Designing an antibody Fv against an Arabidopsis Gnk2-homologous domain

The target is the Gnk2-homologous domain of putative cysteine-rich repeat secretory protein 37 from Arabidopsis thaliana.

Target sequence (residues named without a prefix): YLNHKCLVSQGKYRPGDKYEDNLNFLTREVLSYNFPTGFIHISYGEAPSFVAIILQCRGDSYDSKCLSCYATALSGLRRRCQRNKGRVIWYDQCFLFINSIRS

Starting Fv (heavy chain H:, light chain L:, each numbered sequentially): VH: QVQLVQSGAEVKKPGASVKVSCKASGYTSDDEMFHWVRQAPGQGLEWMGRIIMQADLIKYAPRLQDRVTMTRDTSTSTVYMELSSLRSEDTAVYYCARFDANDDDSKDVWGQGTTVTVSS VL: DVVMTQSPLSLPVTLGQPASISCKSSQSLDDDDGRVYLNWFQQRPGQSPRRLIYKGSNLDSGVPDRFSGSGSGTDFTLKISRVEAEDVGVYYCMQHTMSWLTFGQGTRLEIK

Folding the sequences together gives this model.
Amino acid sequence: YLNHKCLVSQGKYRPGDKYEDNLNFLTREVLSYNFPTGFIHISYGEAPSFVAIILQCRGDSYDSKCLSCYATALSGLRRRCQRNKGRVIWYDQCFLFINSIRS
Amino acid sequence: QVQLVQSGAEVKKPGASVKVSCKASGYTSDDEMFHWVRQAPGQGLEWMGRIIMQADLIKYAPRLQDRVTMTRDTSTSTVYMELSSLRSEDTAVYYCARFDANDDDSKDVWGQGTTVTVSS
Amino acid sequence: DVVMTQSPLSLPVTLGQPASISCKSSQSLDDDDGRVYLNWFQQRPGQSPRRLIYKGSNLDSGVPDRFSGSGSGTDFTLKISRVEAEDVGVYYCMQHTMSWLTFGQGTRLEIK
Repeated sequence: YLNHKCLVSQGKYRPGDKYEDNLNFLTREVLSYNFPTGFIHISYGEAPSFVAIILQCRGDSYDSKCLSCYATALSGLRRRCQRNKGRVIWYDQCFLFINSIRS
Repeated sequence: QVQLVQSGAEVKKPGASVKVSCKASGYTSDDEMFHWVRQAPGQGLEWMGRIIMQADLIKYAPRLQDRVTMTRDTSTSTVYMELSSLRSEDTAVYYCARFDANDDDSKDVWGQGTTVTVSS
Repeated sequence: DVVMTQSPLSLPVTLGQPASISCKSSQSLDDDDGRVYLNWFQQRPGQSPRRLIYKGSNLDSGVPDRFSGSGSGTDFTLKISRVEAEDVGVYYCMQHTMSWLTFGQGTRLEIK
């Protein structure tokens, strides 16, 4: 663990709302991807329930190491930024950014 | 008022490919989840995969991933399923469907089905 | 792979009587937050399927309230409180806990 940030300006989602459904869908979708570059950027939904996920692993982390860091990052964000729509966490092996704003 | 209209019936020989189209009308959202489901005569439903129109997120059933390709054309609101190296056991009705398994914000919509017959 | 097993595969029922269909999964369909990743579908003779139940127990829009879904973990049940003639067809459970979906084999409901 290096650092985290809860992006308060993006607001929070409520249990059972569409944002949470889309978040759960996307967080599981990441698990099925191969990361030859250690990077993924995927998104789903429409405002106000839009979700985007960016995962960047270190260049020497791939496959199981990258997925292991991802699982740790998800757990870290649940503890530190409960239900914030925008949140980011940094570890030695990866960073994970969850965003509600379409760029 | 949403409708899914599929292309017509196909008769193919073993080893050929088939491409089925599914045109959506009445949609106001581009991030819709479309599924392909087939049903062999007298058999149950088999999920083949899904594609998300604008996000281009594609997932195939593991049993079919080497032979199935799904594509989309956002300008015509059409999704496609192509199955290659056809075998007699691929004879089925092929459905396209729009639904998000996680909620009911929009009612599930199914195409009329496309019969694909694979025979020598 | 998540295997979905339905029982019975054939279910003859007298009009006006209840019906119950079982679906068992090879893995839990619950997440840590108690969300249930199970849908039920109905396919009437000669028609495309339609969804009846989502999230294990929620009736989809336009589905009669004589249908109900229950269960958690690996064991799920679809019930019809009073079977009507229009309920004839095949019923499928479907899991969506992973990136891909799996249907059960189906249960054919028929009127005695």

All structures and binding outcomes here are computed predictions, not laboratory measurements.

The first variant combines H:Met33Gln with L:Arg35Ile and comes out far behind the starting design in the prediction. H:Met33, in CDR-H1, originally rests against Phe25 and Tyr44, while L:Arg35, in CDR-L1, forms salt bridges with Glu20 and Asp21. The variant has no reliable placement on the target, and the starting design remains the current lead.

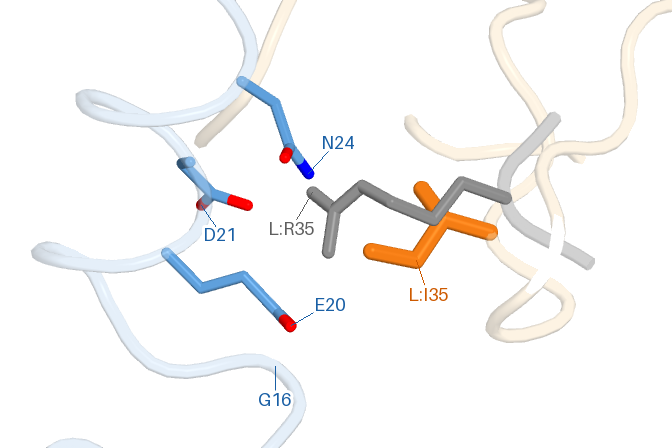
L:Arg35Ile near Glu20 and Asp21, with the old side chain gray, the new one orange and target residues blue. Throughout, dashed lines are the polar contacts of just the one model drawn; the text follows the consensus of the predictions, so the two can differ.

H:Ser29Ala, H:Asp105Lys and L:Arg35Thr together fall behind in the prediction. They remove a hydroxyl at a position hydrogen-bonded to Glu46, put a positive charge near Lys18 and give up the arginine's salt bridges. Repulsion from Lys18 may contribute, but the binding geometry is too uncertain to tell.

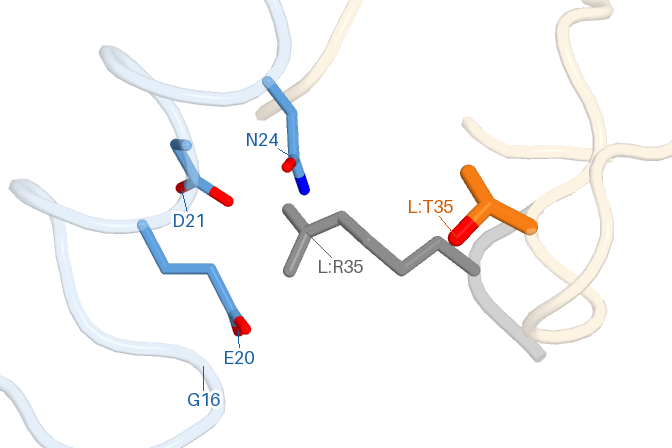
L:Arg35Thr beside Glu20, Asp21 and Asn24.

With H:Ser29Arg, H:Ala55Leu and H:Asn102Ser, the prediction puts the design far behind. In the current lead, H:Ser29 bonds to Glu46, H:Ala55 grazes Ser43 and H:Asn102 lies against Asp21. Arginine might seem a natural partner for Glu46, yet no dependable complex emerges to show such a pairing.

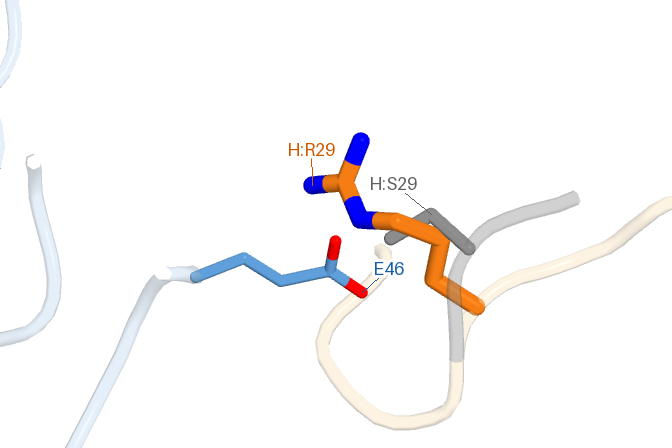
H:Ser29Arg next to Glu46.

The variant carrying H:Met33Trp, H:Leu57Met and L:Asp33Lys comes out behind. It enlarges the residue facing Phe25 and Tyr44, alters the contact with Ile42 and reverses a charge. L:Asp33 sits near the like-charged Glu20 but pairs with Arg78, so lysine could trade one repulsion for another. The new contacts cannot be read with confidence.

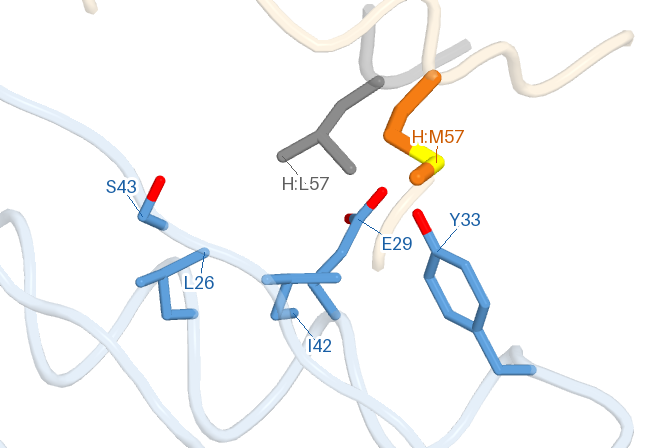
H:Leu57Met, superimposed on the current lead's pose, near Leu26, Glu29 and Ile42.

Next, H:Asp31Gly, H:Leu57Trp and L:Ser99Ala finish behind in the prediction. The tryptophan reaches beyond Ile42 to Phe25, Leu26, Glu29 and Tyr33, while H:Ile52 loses Phe25 and L:Ala99 stays peripheral. Glycine gives up H:Asp31's packing against Tyr44 and Gly45, its hydrogen bond to the Gly45 backbone and its salt bridge with Arg102. These losses plausibly outweigh the tryptophan's wider reach.

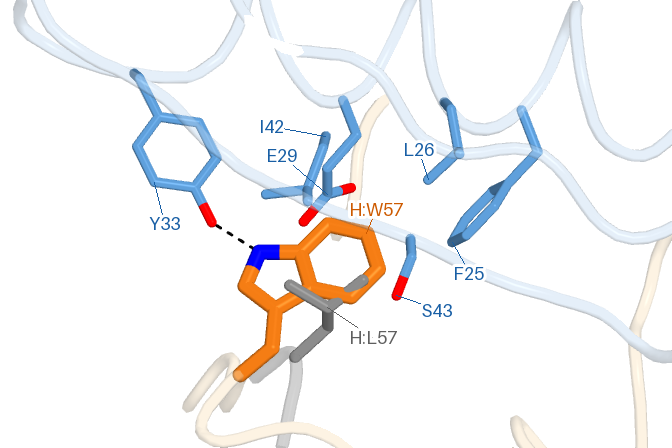
H:Leu57Trp among Phe25, Leu26, Glu29, Tyr33 and Ile42.

Combining H:Asp31Met, H:Ile52Met and L:Ser99Leu leaves the design far behind, without a trustworthy placement. Methionine cannot reproduce H:Asp31's salt bridge, and may fit Phe25 and Tyr44 differently from the branched H:Ile52. Leucine adds bulk near Ser32. No single change can be blamed.

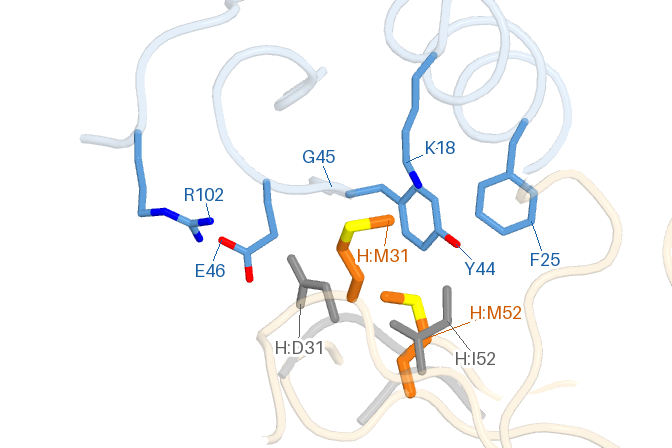
H:Asp31Met and H:Ile52Met with Phe25, Tyr44, Gly45 and Arg102.

H:Ser29Asp with L:Arg35Leu lands far behind in the prediction. The first change puts a carboxylate near Glu46, and the second removes a positive partner for Glu20 and Asp21. A more negative binder may suit these acidic patches poorly, though the modelled complex is too uncertain to confirm it.

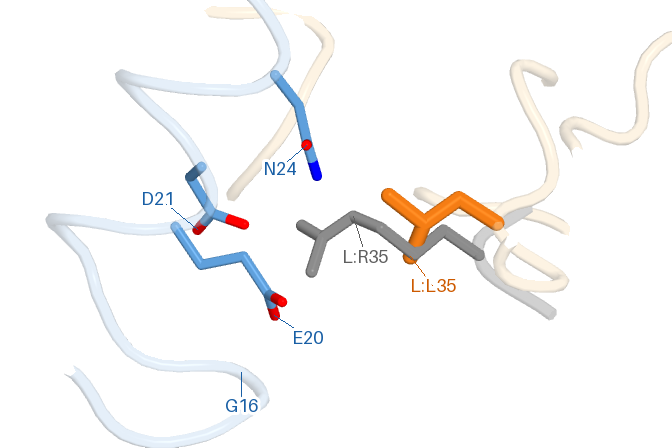
L:Arg35Leu alongside Glu20 and Asp21.

The pair H:Asp31Ile and L:Arg35Trp comes out far behind as well. Both replace salt-bridging residues with hydrophobic ones, which could leave Arg102, Glu20 and Asp21 without partners. No reliable new contacts are available, and the starting design is still the current lead.

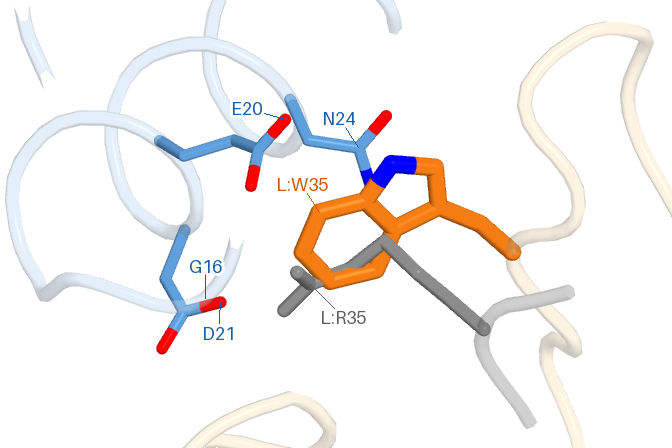
L:Arg35Trp near Gly16, Glu20, Asp21 and Asn24.

H:Asp30Ser with L:Thr97Tyr comes out ahead in the prediction. H:Asp30 only brushes Glu46, whereas the serine engages it through a backbone hydrogen bond, perhaps helped by the removal of a negative charge. In CDR-L3, tyrosine keeps threonine's backbone hydrogen bond to Arg28 and adds packing, a role that suits a flat ring beside arginine. Either change could account for the gain, and both enter the current lead.

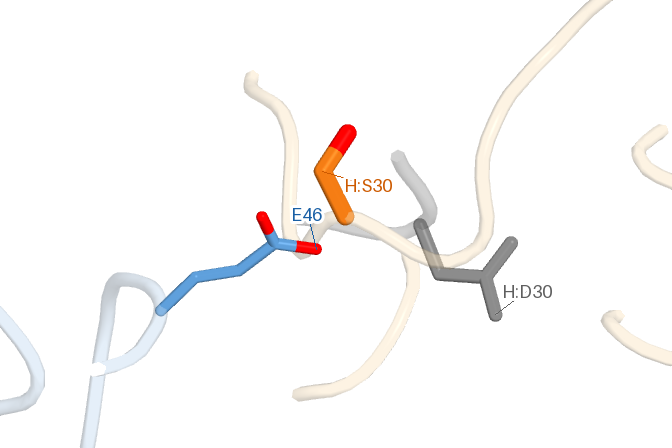
H:Asp30Ser beside Glu46.

Adding H:Ile52Val, H:Ala55Phe and L:Arg35Ile moves the design ahead in the prediction. In CDR-H2, phenylalanine covers Ser43, Tyr44 and Gly45, where alanine scarcely reaches Ser43. The smaller valine keeps Tyr44 but releases Phe25, and H:Leu57 now meets Phe25 and Leu26. H:Asp31 gains a backbone hydrogen bond to Tyr44, while H:Asp100 loses its hydrogen bond to that residue.

L:Ile35 gives up the arginine's packing and salt bridge with Glu20, so that arginine is dispensable here, although every earlier variant lacking it falls behind. Better CDR-H2 packing may compensate. All three changes carry forward.

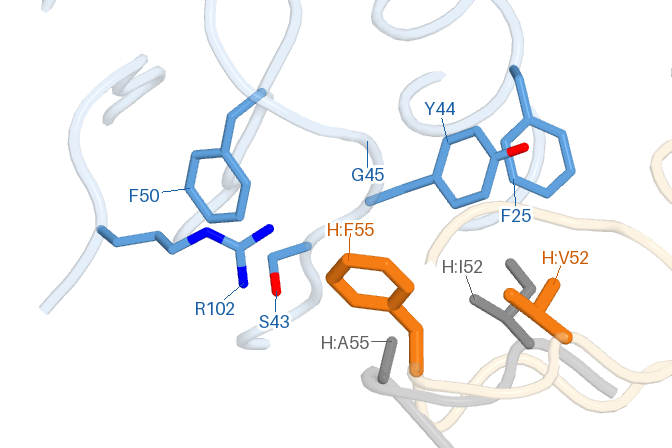
H:Ala55Phe and H:Ile52Val with Phe25, Ser43, Tyr44 and Gly45.

The prediction places H:Asp100Phe with L:Asp32Phe ahead of the current lead. In CDR-H3, a salt bridge with Lys18 gives way to packing against Asp21, Phe25 and Tyr44. L:Phe32 lies against Arg78, which the aspartate hardly touches, while L:Asp33 loses its salt bridge there. Burying rings may be worth more than these charge pairs, which must compete with water. This variant becomes the current lead.

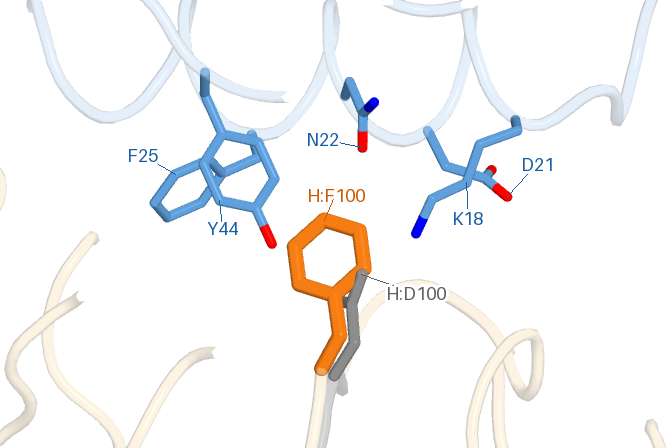
H:Asp100Phe among Lys18, Asp21, Phe25 and Tyr44.

H:Lys59Glu and H:Phe100Asn drop the design far behind, with no dependable binding geometry. H:Lys59 pairs with Glu29 and hydrogen-bonds to Ser32, so glutamate would face a like charge. The small, polar asparagine also removes the ring lying against Phe25 and Tyr44. Both changes are plausible causes.

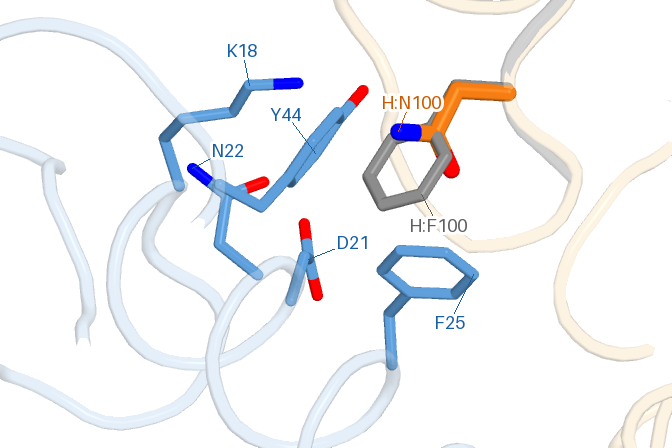
H:Phe100Asn, overlaid on the current lead's pose, near Asp21, Phe25 and Tyr44.

H:Met33Gln with L:Ser99Ala comes out about level in the prediction and is not kept. Glutamine preserves methionine's packing against Phe25 and Tyr44 and adds a hydrogen bond to Tyr44. Alanine loses serine's packing with Glu29 and hydrogen bond to Ser32. The effects may cancel, or both may be small.

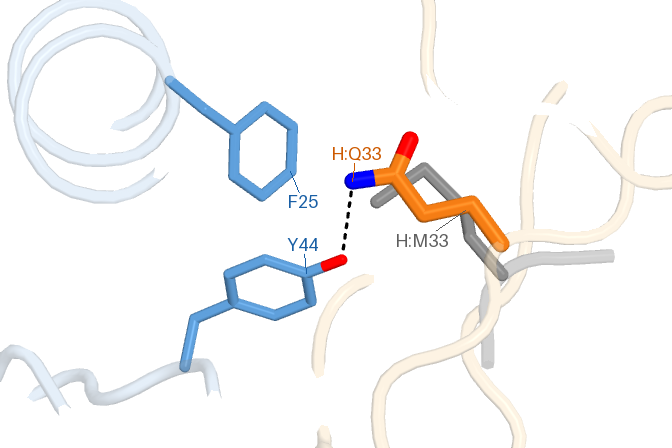
H:Met33Gln with Phe25 and Tyr44.

Together, H:Met33Gln, H:Ala101Trp and L:Asp31Asn come out behind. Where alanine makes no lasting contact, tryptophan meets Asp21, Asn24 and Phe25. However, H:Phe100 loses its packing against Asp21, Phe25 and Tyr44, suggesting that the neighboring rings compete for space. Glutamine holds only Phe25, and L:Asn31 forfeits the aspartate's salt bridge with Arg28.

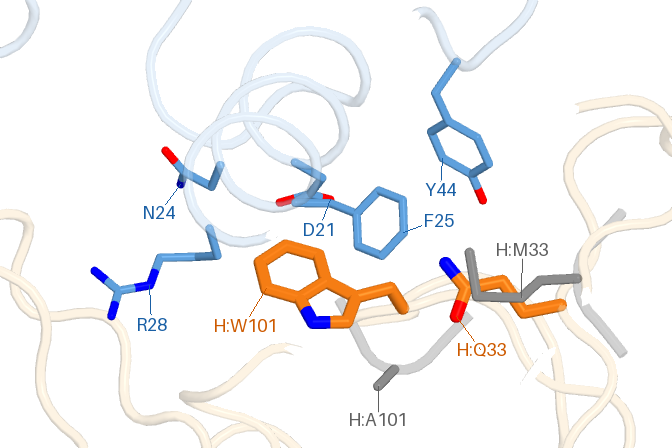
H:Met33Gln and H:Ala101Trp near Asp21, Asn24, Phe25 and Tyr44.

Pairing H:Ser29Ala with H:Ala101Trp puts the design far behind in the prediction. Serine and alanine alike only skim Glu46. The tryptophan gains contact with Phe25, but the binder shifts, with H:Phe55 losing Gly45 and H:Leu57 losing Leu26 and Glu29. The added bulk appears to disturb packing elsewhere.

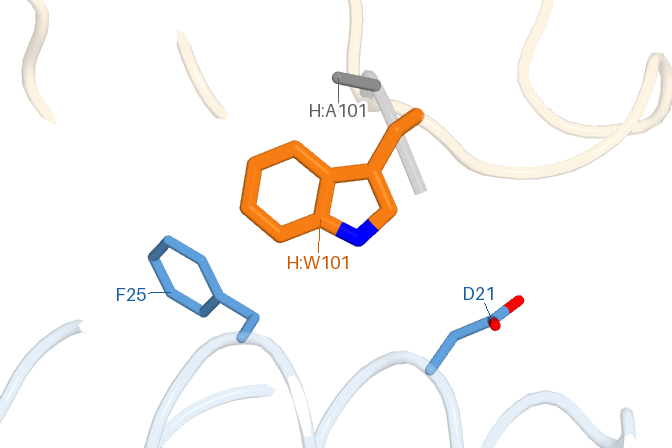
H:Ala101Trp beside Asp21 and Phe25.

The variant with H:Met33Leu and H:Phe100Tyr comes out far behind. Leucine keeps Phe25 but loses Tyr44, and tyrosine makes none of phenylalanine's steady contacts. H:Leu57 also loses Phe25 and Glu29, although L:Asp33 gains a hydrogen bond to Asn24. Both changes look conservative, but a branch or an extra hydroxyl may be enough to upset a close fit.

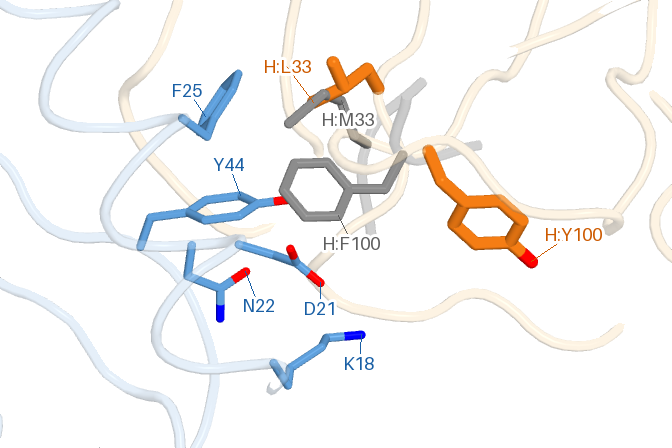
H:Phe100Tyr and H:Met33Leu with Asp21, Phe25 and Tyr44.

The best design overall carries H:Asp30Ser, H:Ile52Val, H:Ala55Phe, H:Asp100Phe, L:Asp32Phe, L:Arg35Ile and L:Thr97Tyr. It comes out far ahead of the start in the prediction, with a confidently modelled interface.

Final sequence: VH: QVQLVQSGAEVKKPGASVKVSCKASGYTSSDEMFHWVRQAPGQGLEWMGRIVMQFDLIKYAPRLQDRVTMTRDTSTSTVYMELSSLRSEDTAVYYCARFFANDDDSKDVWGQGTTVTVSS VL: DVVMTQSPLSLPVTLGQPASISCKSSQSLDDFDGIVYLNWFQQRPGQSPRRLIYKGSNLDSGVPDRFSGSGSGTDFTLKISRVEAEDVGVYYCMQHYMSWLTFGQGTRLEIK

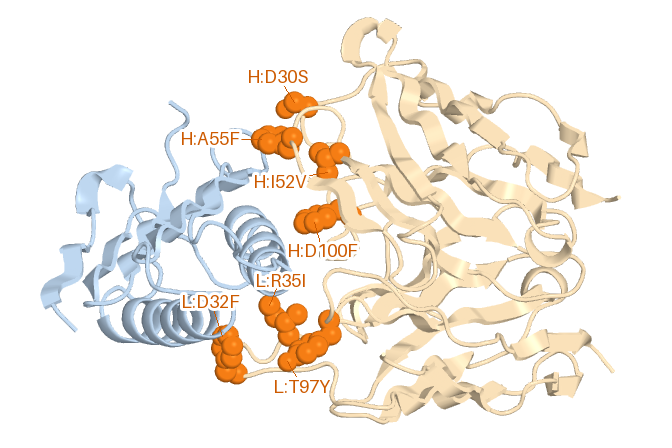
The final complex, with the target pale blue, the binder pale orange and side chains that differ from the start as orange spheres.

The predictions favor a binder that covers the target's helical Phe25 and strand residue Tyr44 with closely fitting, mostly hydrophobic side chains. H:Met33, H:Val52, H:Phe55, H:Leu57 and H:Phe100 form this core, while the rings of L:Phe32 and L:Tyr97 lie against Arg78 and Arg28. Because the changes come in groups, their individual contributions remain inferences.

Around the core, the favored design matches charges: H:Arg50 and H:Lys59 with Glu29, L:Lys55 with Asp21, H:Asp103 with Lys18, and L:Asp31 with Arg28. The small, polar H:Ser30 and L:Ser99 hydrogen-bond to Glu46 and Ser32, and H:Asp31 sits against Tyr44 and Gly45.

The predictions argue against replacing H:Asp31, adding acidic residues opposite Glu29 or Glu46, placing tryptophan at H:101, or exchanging H:Phe100 for a more polar residue, even tyrosine. They favor added bulk where it extends the packing around Phe25 and Tyr44 without dislodging the core.